A phenylalanine set in a proline-rich loop is the landmark of this site on a cohesin domain-containing protein from an Acidobacteriota bacterium. The site also takes in an exposed strand edge and a largely hydrophobic surface running toward a short helix.

Target sequence: MVIAALVVGGFLATSCSDTDARVTATGPTTLAFEPASAFFNVSPSTVFAQTVRPSFCPAFPPFTAVLDLSISAGSLSLSVTDITVRFVDTFGVSMPQVTLPAPVMTTQFGSALVQARQTRVFPLSLGLGCATGQQGTATVIVVFRDSNGRMSSGQVMAFIR

The starting design, a 77-residue minibinder: MEYKEFKVKVLGKDFIIFASKQEDEGKEFYAIKEFEVNSKDPRINIFVFQDPDLSPEEVAKEFVKGLKEYLEYKEKQ

A model of the two together, with the target as the first chain:
Amino acid sequence: MVIAALVVGGFLATSCSDTDARVTATGPTTLAFEPASAFFNVSPSTVFAQTVRPSFCPAFPPFTAVLDLSISAGSLSLSVTDITVRFVDTFGVSMPQVTLPAPVMTTQFGSALVQARQTRVFPLSLGLGCATGQQGTATVIVVFRDSNGRMSSGQVMAFIR
Amino acid sequence: MEYKEFKVKVLGKDFIIFASKQEDEGKEFYAIKEFEVNSKDPRINIFVFQDPDLSPEEVAKEFVKGLKEYLEYKEKQ
């Protein structure tokens, strides 16, 4: 009953026969191209903040967290449009989120491109500890466009201790 | 978003500093992105400077003071 209604109502893509389908969709749901995919990782997933000495708030904070962002492209090349970094400490106090636009990435890294079937590392760091505690969760949000022009986003977290 | 770029030399090393005033949830702040030019370990260093009443030039100047003191300390290590 519930299952029958769900089957009738919506799942057109699970079947691979074509006809099938599926699931998805769906009769001939066809993309002219394989969908883009991307995988994101921050290494390490637990980061020990490094003490910065000397420091001077607000301009030069007392801790830094190294956040090496890995982006793995699937079958399509990806162009990173921007990266946004958030941090919330263990008491729930947040920093304002910072957006890193593609031109800034291009100036330092030469490009914001991740070639199809490749992994690229974008080394970042975050200064923290002026308005927040040292420990908390950093979230890195990536917005990208694939070589078919499709925009997408993804995110990954790291714990900062 | 608009940002200002500052090219500075500190203790013989070249840096680029991008400073932009941004808003998040109604609060203004400066986002600073900084890196050393021609570094052997290229990295973008990200900072938040929560004094929106300063100019981008004043923010960059305050940041450079801290960077210089940091680099002087590291040279003594």

Every complex here is a computed model, and every outcome a prediction rather than a measurement.

At the start, binder Ile44 and Ile46 in the fourth strand form backbone hydrogen bonds with target Pro123, Ser125 and Gly127. The binder's second and third strands cover the target from Pro96 to Gln108, while its helix meets the loop bearing target Phe60. Each step makes one swap in the incumbent, the best design so far, and is judged against it.

## Step 1: Phe29Leu

Phe29Leu, in the binder's third strand, is predicted to impair binding severely. The phenylalanine rests against target Pro96, whereas the leucine variant cannot be placed reliably on the target. A flat ring may suit the proline better than a branched chain does. The starting design remains the incumbent.

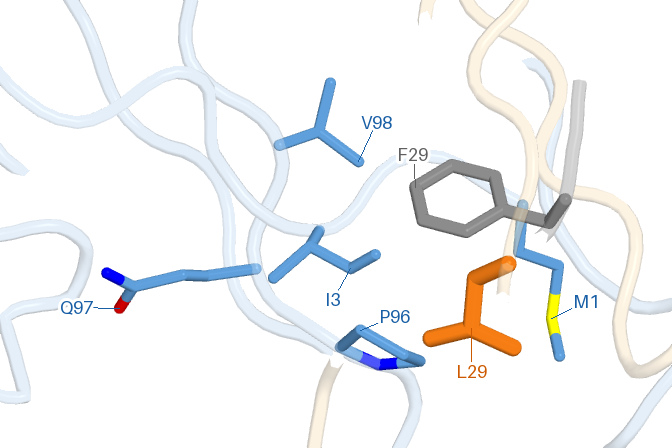
Phe29Leu near target Pro96, Gln97 and Val98, with the old side chain gray, the new one orange and target residues blue. Throughout, dashed lines are the polar contacts of just the one model drawn; the discussion ignores those that don't recur across predictions.

## Step 2: Phe63His

Predicted binding is stronger with Phe63His in the binder's helix. Histidine keeps the contact with target Phe60 and adds a hydrogen bond to the backbone of Ala59. Either that bond or the smaller ring could account for the gain, and the swap is carried forward.

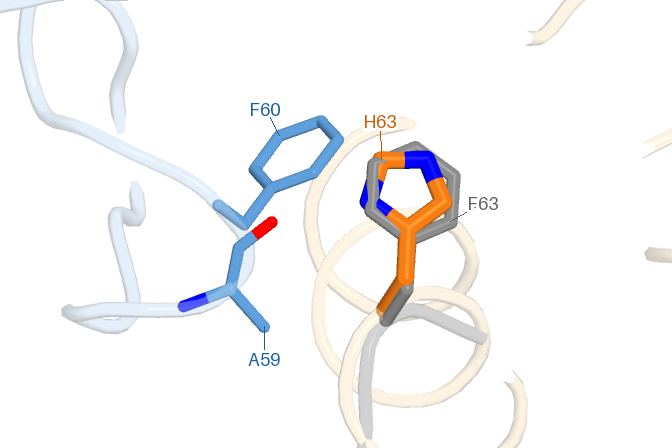
Phe63His beside target Ala59 and Phe60.

## Step 3: Phe47His

In the binder's fourth strand, Phe47His is predicted to be neutral. Histidine still lies against target Pro61 and Gly127, but exchanges contact with Phe60 for a hydrogen bond to the Ala59 backbone. The trade appears even, and the incumbent keeps Phe47.

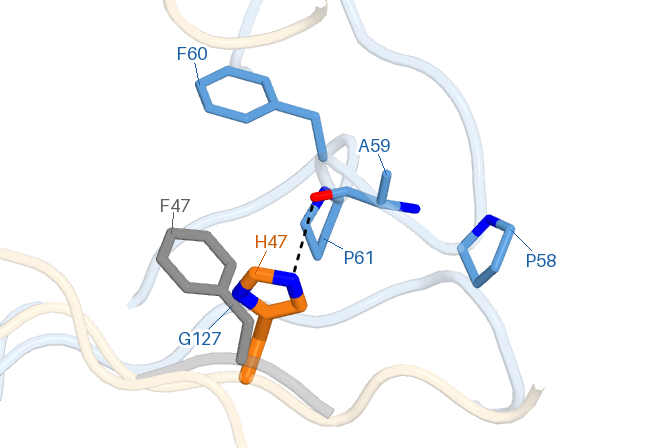
Phe47His with target Ala59, Phe60, Pro61 and Gly127.

## Step 4: Phe47Asp

Phe47Asp, at the same position, is far inferior by the score. Where the ring sits against target Phe60, Pro61 and Gly127, aspartate only grazes Ser55, Val98 and Gly127. Elsewhere, binder Arg43 loses its backbone hydrogen bond to target Gln108, and binder Met1 and Gln50 leave target Thr99 and Pro96, respectively. A short, charged side chain probably cannot replace a ring on this nonpolar surface, and the swap is dropped.

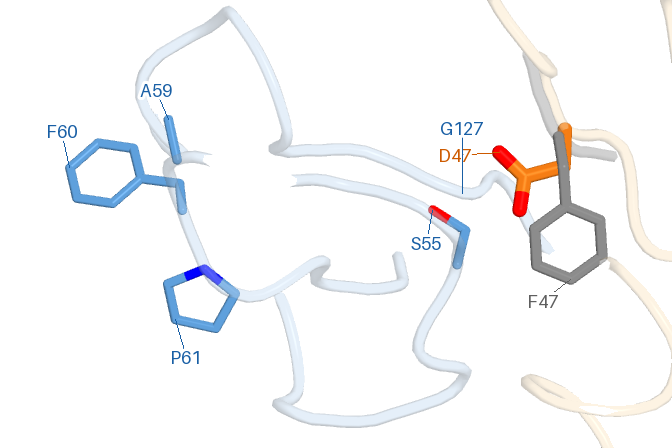
Phe47Asp with target Ser55, Phe60, Pro61 and Gly127.

## Step 5: His63Ile

Back in the binder's helix, His63Ile is predicted to improve binding. Isoleucine gives up both the hydrogen bond to target Ala59 and the contact with Phe60, settling against Ala59 instead. Binder Phe47 also reaches Ala59 and binder Pro42 meets target Gln108, while binder Lys33 and Gln50 part from target Leu100 and Pro96.

The hydrogen bond is thus dispensable. Since histidine and isoleucine both outdo phenylalanine, reduced bulk may be the common benefit. Ile63 joins the incumbent.

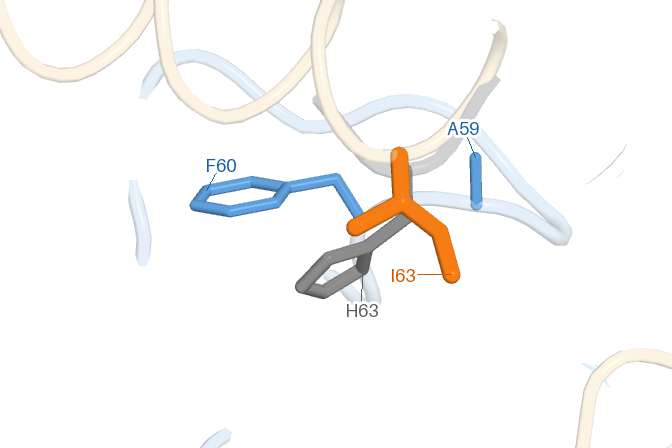
His63Ile beside target Ala59 and Phe60.

## Step 6: Pro42Lys

Pro42Lys, in the loop before the binder's fourth strand, leaves predicted binding about level. Proline leans on target Gln108, while lysine merely brushes Gln108, Phe109 and Pro123. The proline's contact seems to matter little, but with no gain the swap is not kept.

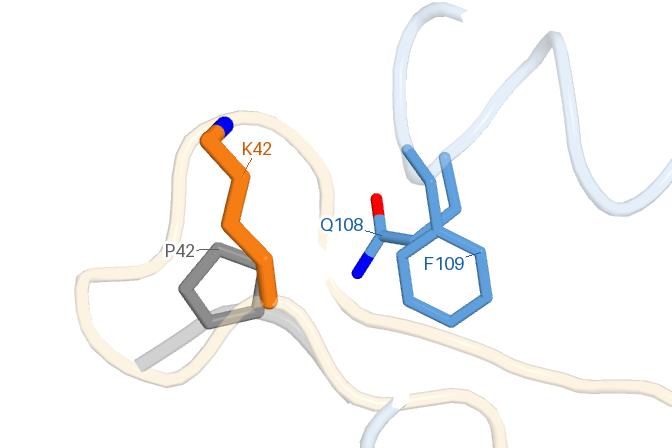
Pro42Lys near target Gln108 and Phe109.

## Step 7: Glu36Pro

Glu36Pro, in the binder's third strand, is predicted to be highly damaging. Glutamate hardly reaches target Gln108, and proline makes no lasting contact. Nearby, binder Lys33 loses its hydrogen bond to target Thr99, and binder Phe35 and Pro42 separate from target Thr107 and Gln108. New contacts from binder Ile46 to target Leu100 and binder Gln50 to target Pro96 do not compensate.

Proline lacks an amide hydrogen and restricts the backbone, so it plausibly distorts the sheet that presents these residues. Glu36 stays.

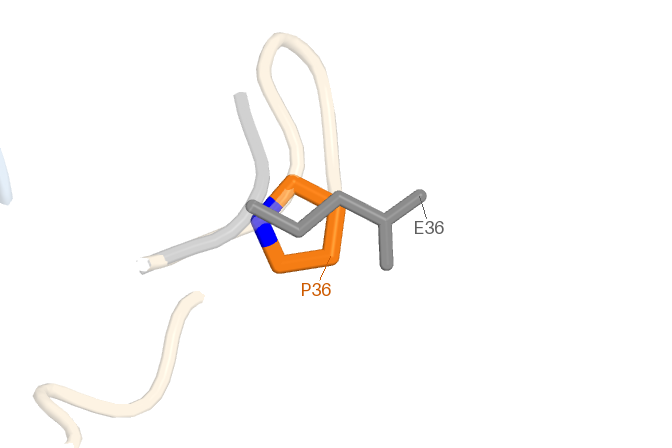
Glu36Pro, with no target residue close enough to be drawn.

## Step 8: Leu67Arg

The helix swap Leu67Arg is predicted to be tolerated, without benefit. Both side chains touch target Phe60, and arginine's long stem or flat charged tip may stand in for leucine against the ring. The incumbent is unchanged.

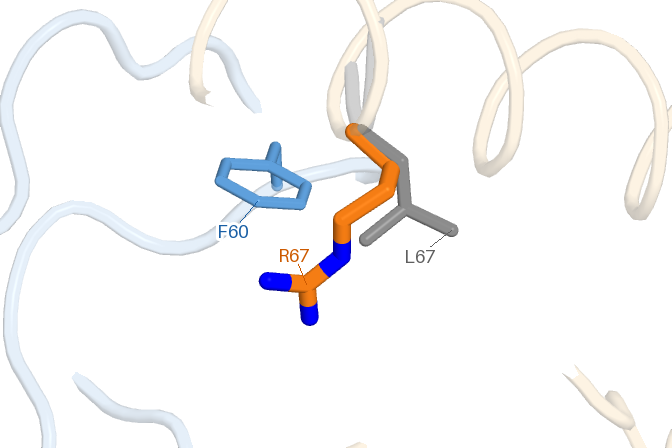
Leu67Arg next to target Phe60.

## Step 9: Phe18Tyr

By the score, Phe18Tyr in the binder's second strand roughly matches the incumbent. The ring holds on to target Val104 but no longer meets Thr107. Binder Lys33 also loses target Val104, while binder Pro42 picks up target Phe109. The added hydroxyl seems only to rearrange contacts, and Phe18 is retained.

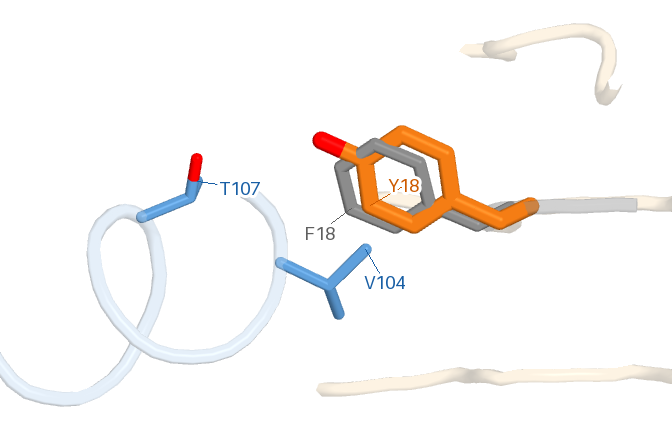
Phe18Tyr with target Val104 and Thr107.

## Step 10: Ile16Phe

Ile16Phe, on the same strand, is predicted to be neutral. The larger side chain turns a glancing approach to target Thr107 into real packing. The contacts do not explain why this brings no gain, and the swap is set aside.

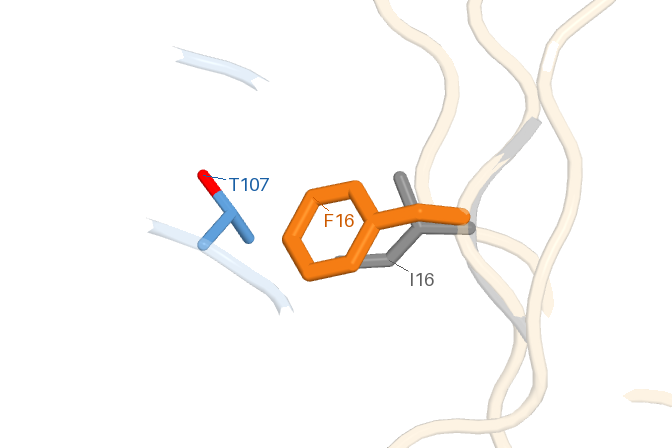
Ile16Phe near target Thr107.

## Step 11: Ile46Phe

Predicted binding is much weaker with Ile46Phe in the binder's fourth strand. Isoleucine fits against target Val98 and Leu126 while its backbone pairs with Ser125 and Gly127. With phenylalanine, no dependable arrangement of the complex emerges. The ring may be too large to let the strands pair, so Ile46 stays.

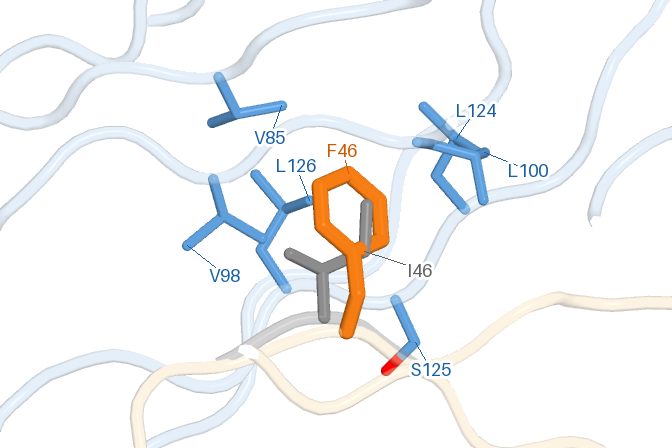
Ile46Phe among target Val85, Val98, Leu100, Leu124 and Leu126.

## Step 12: Tyr73Phe

Near the end of the binder's helix, Tyr73Phe makes little difference to predicted binding. Either ring lies against target Arg53 and Pro54, suggesting that the hydroxyl contributes little. The incumbent keeps its tyrosine.

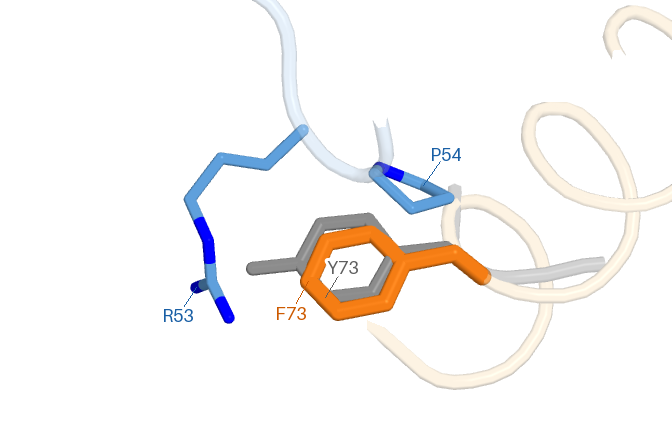
Tyr73Phe beside target Arg53 and Pro54.

## Step 13: Glu69Asp

Glu69Asp, also in the helix, is about equal to the incumbent by the score. Glutamate rests on target Phe56, whereas the shorter aspartate only skims Phe56 and Pro54. That packing appears to carry little weight, and the swap is not adopted.

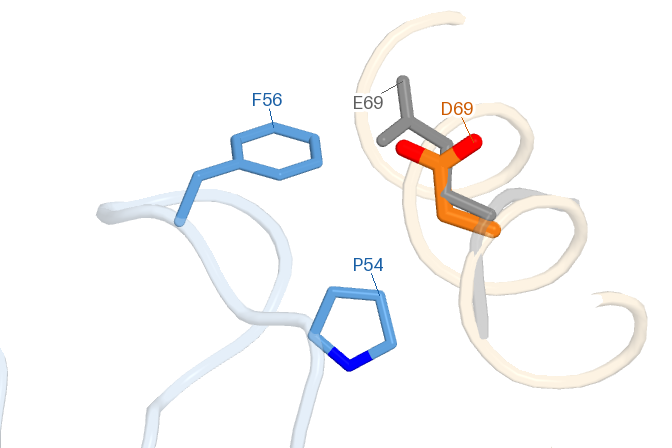
Glu69Asp near target Pro54 and Phe56.

## Step 14: Lys33Phe

Lys33Phe, in the binder's third strand, is predicted to be advantageous. Lysine touches target Val104 and hydrogen-bonds to the Thr99 backbone. Phenylalanine forgoes that bond but spreads across target Val98, Thr99, Leu100, Pro101 and Val104, and binder Gln22 now bonds to the Thr99 backbone instead. Some packing disappears, including binder Tyr3 on target Val104 and binder Arg43 on target Leu124.

The likely benefit is fuller coverage of a hydrophobic patch while the target backbone keeps a polar partner. Phe33 enters the incumbent.

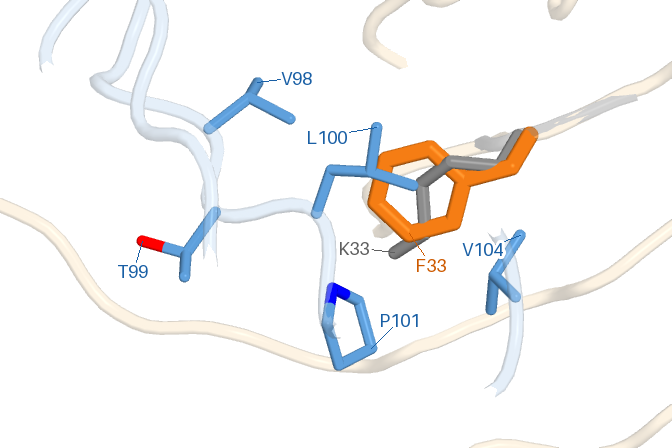
Lys33Phe with target Val98, Thr99, Leu100, Pro101 and Val104.

## Step 15: Tyr70Phe

Predicted binding holds steady with Tyr70Phe in the binder's helix. The ring stays on target Phe60 and also reaches Val52 and Arg53. Neither the hydroxyl nor the wider contact seems decisive, and Tyr70 remains.

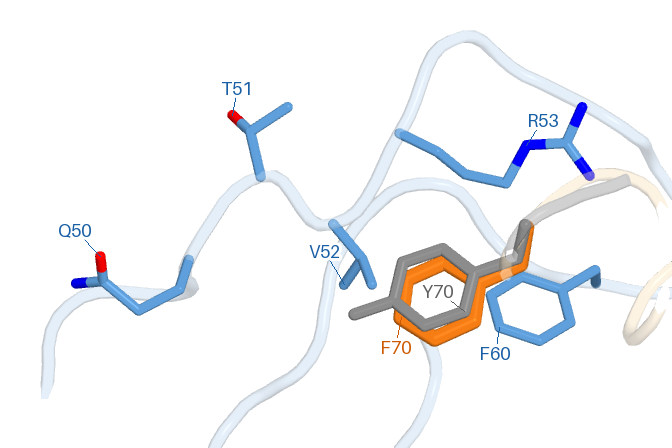
Tyr70Phe near target Val52, Arg53 and Phe60.

## Step 16: Phe29Tyr

Phe29Tyr, in the binder's third strand, is predicted to be neutral. Tyrosine preserves the contact with target Pro96 and trades Val98 for Gln97, hydrogen-bonding to its backbone, while binder Asp24 slips off Pro96. Set beside the leucine result, this suggests that the aromatic ring is what counts. The incumbent keeps Phe29.

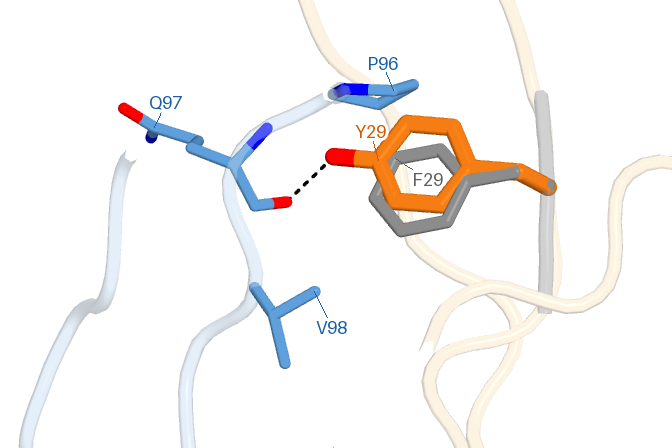
Phe29Tyr beside target Pro96, Gln97 and Val98.

## What the target wants

The best design carries Lys33Phe and Phe63Ile, the latter reached by way of histidine. It is far superior to the start by the score, and its interface is modeled with confidence.

Final sequence: MEYKEFKVKVLGKDFIIFASKQEDEGKEFYAIFEFEVNSKDPRINIFVFQDPDLSPEEVAKEIVKGLKEYLEYKEKQ

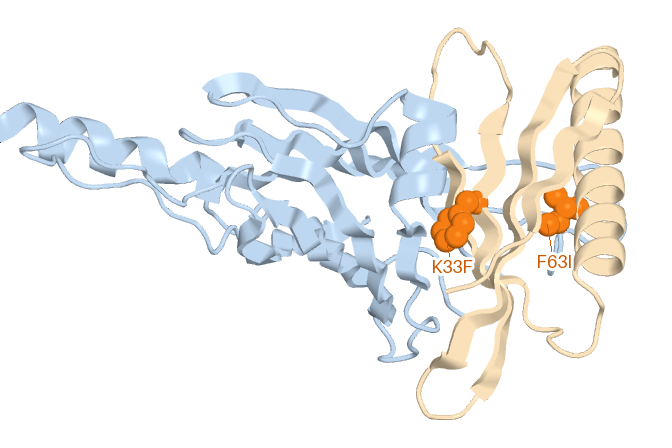
The final complex, with the target pale blue, the binder pale orange and the side chains that differ from the start as orange spheres.

The predictions favor a binder strand paired with the target edge from Pro123 to Gly127, with binder Ile44 and Ile46 against the adjoining hydrophobic residues. Binder Arg43 adds a salt bridge to target Asp68, though neither it nor Ile44 is tested by a swap. Around this core, they favor rings on the binder: phenylalanine at 33 for the target patch from Val98 to Val104, phenylalanine or tyrosine at 29 for target Pro96, and phenylalanine or histidine at 47 for target Pro61. At binder position 63, facing target Ala59, compact, nonpolar isoleucine does best of the residues tried.

Binder positions 16, 18, 42, 67, 69, 70 and 73 each accept the alternative tried, without predicted gain. The changes to avoid, on these predictions, are a bulky ring at 46, a short acid at 47, loss of the ring at 29 and proline within the strand at 36, even though that position scarcely meets the target.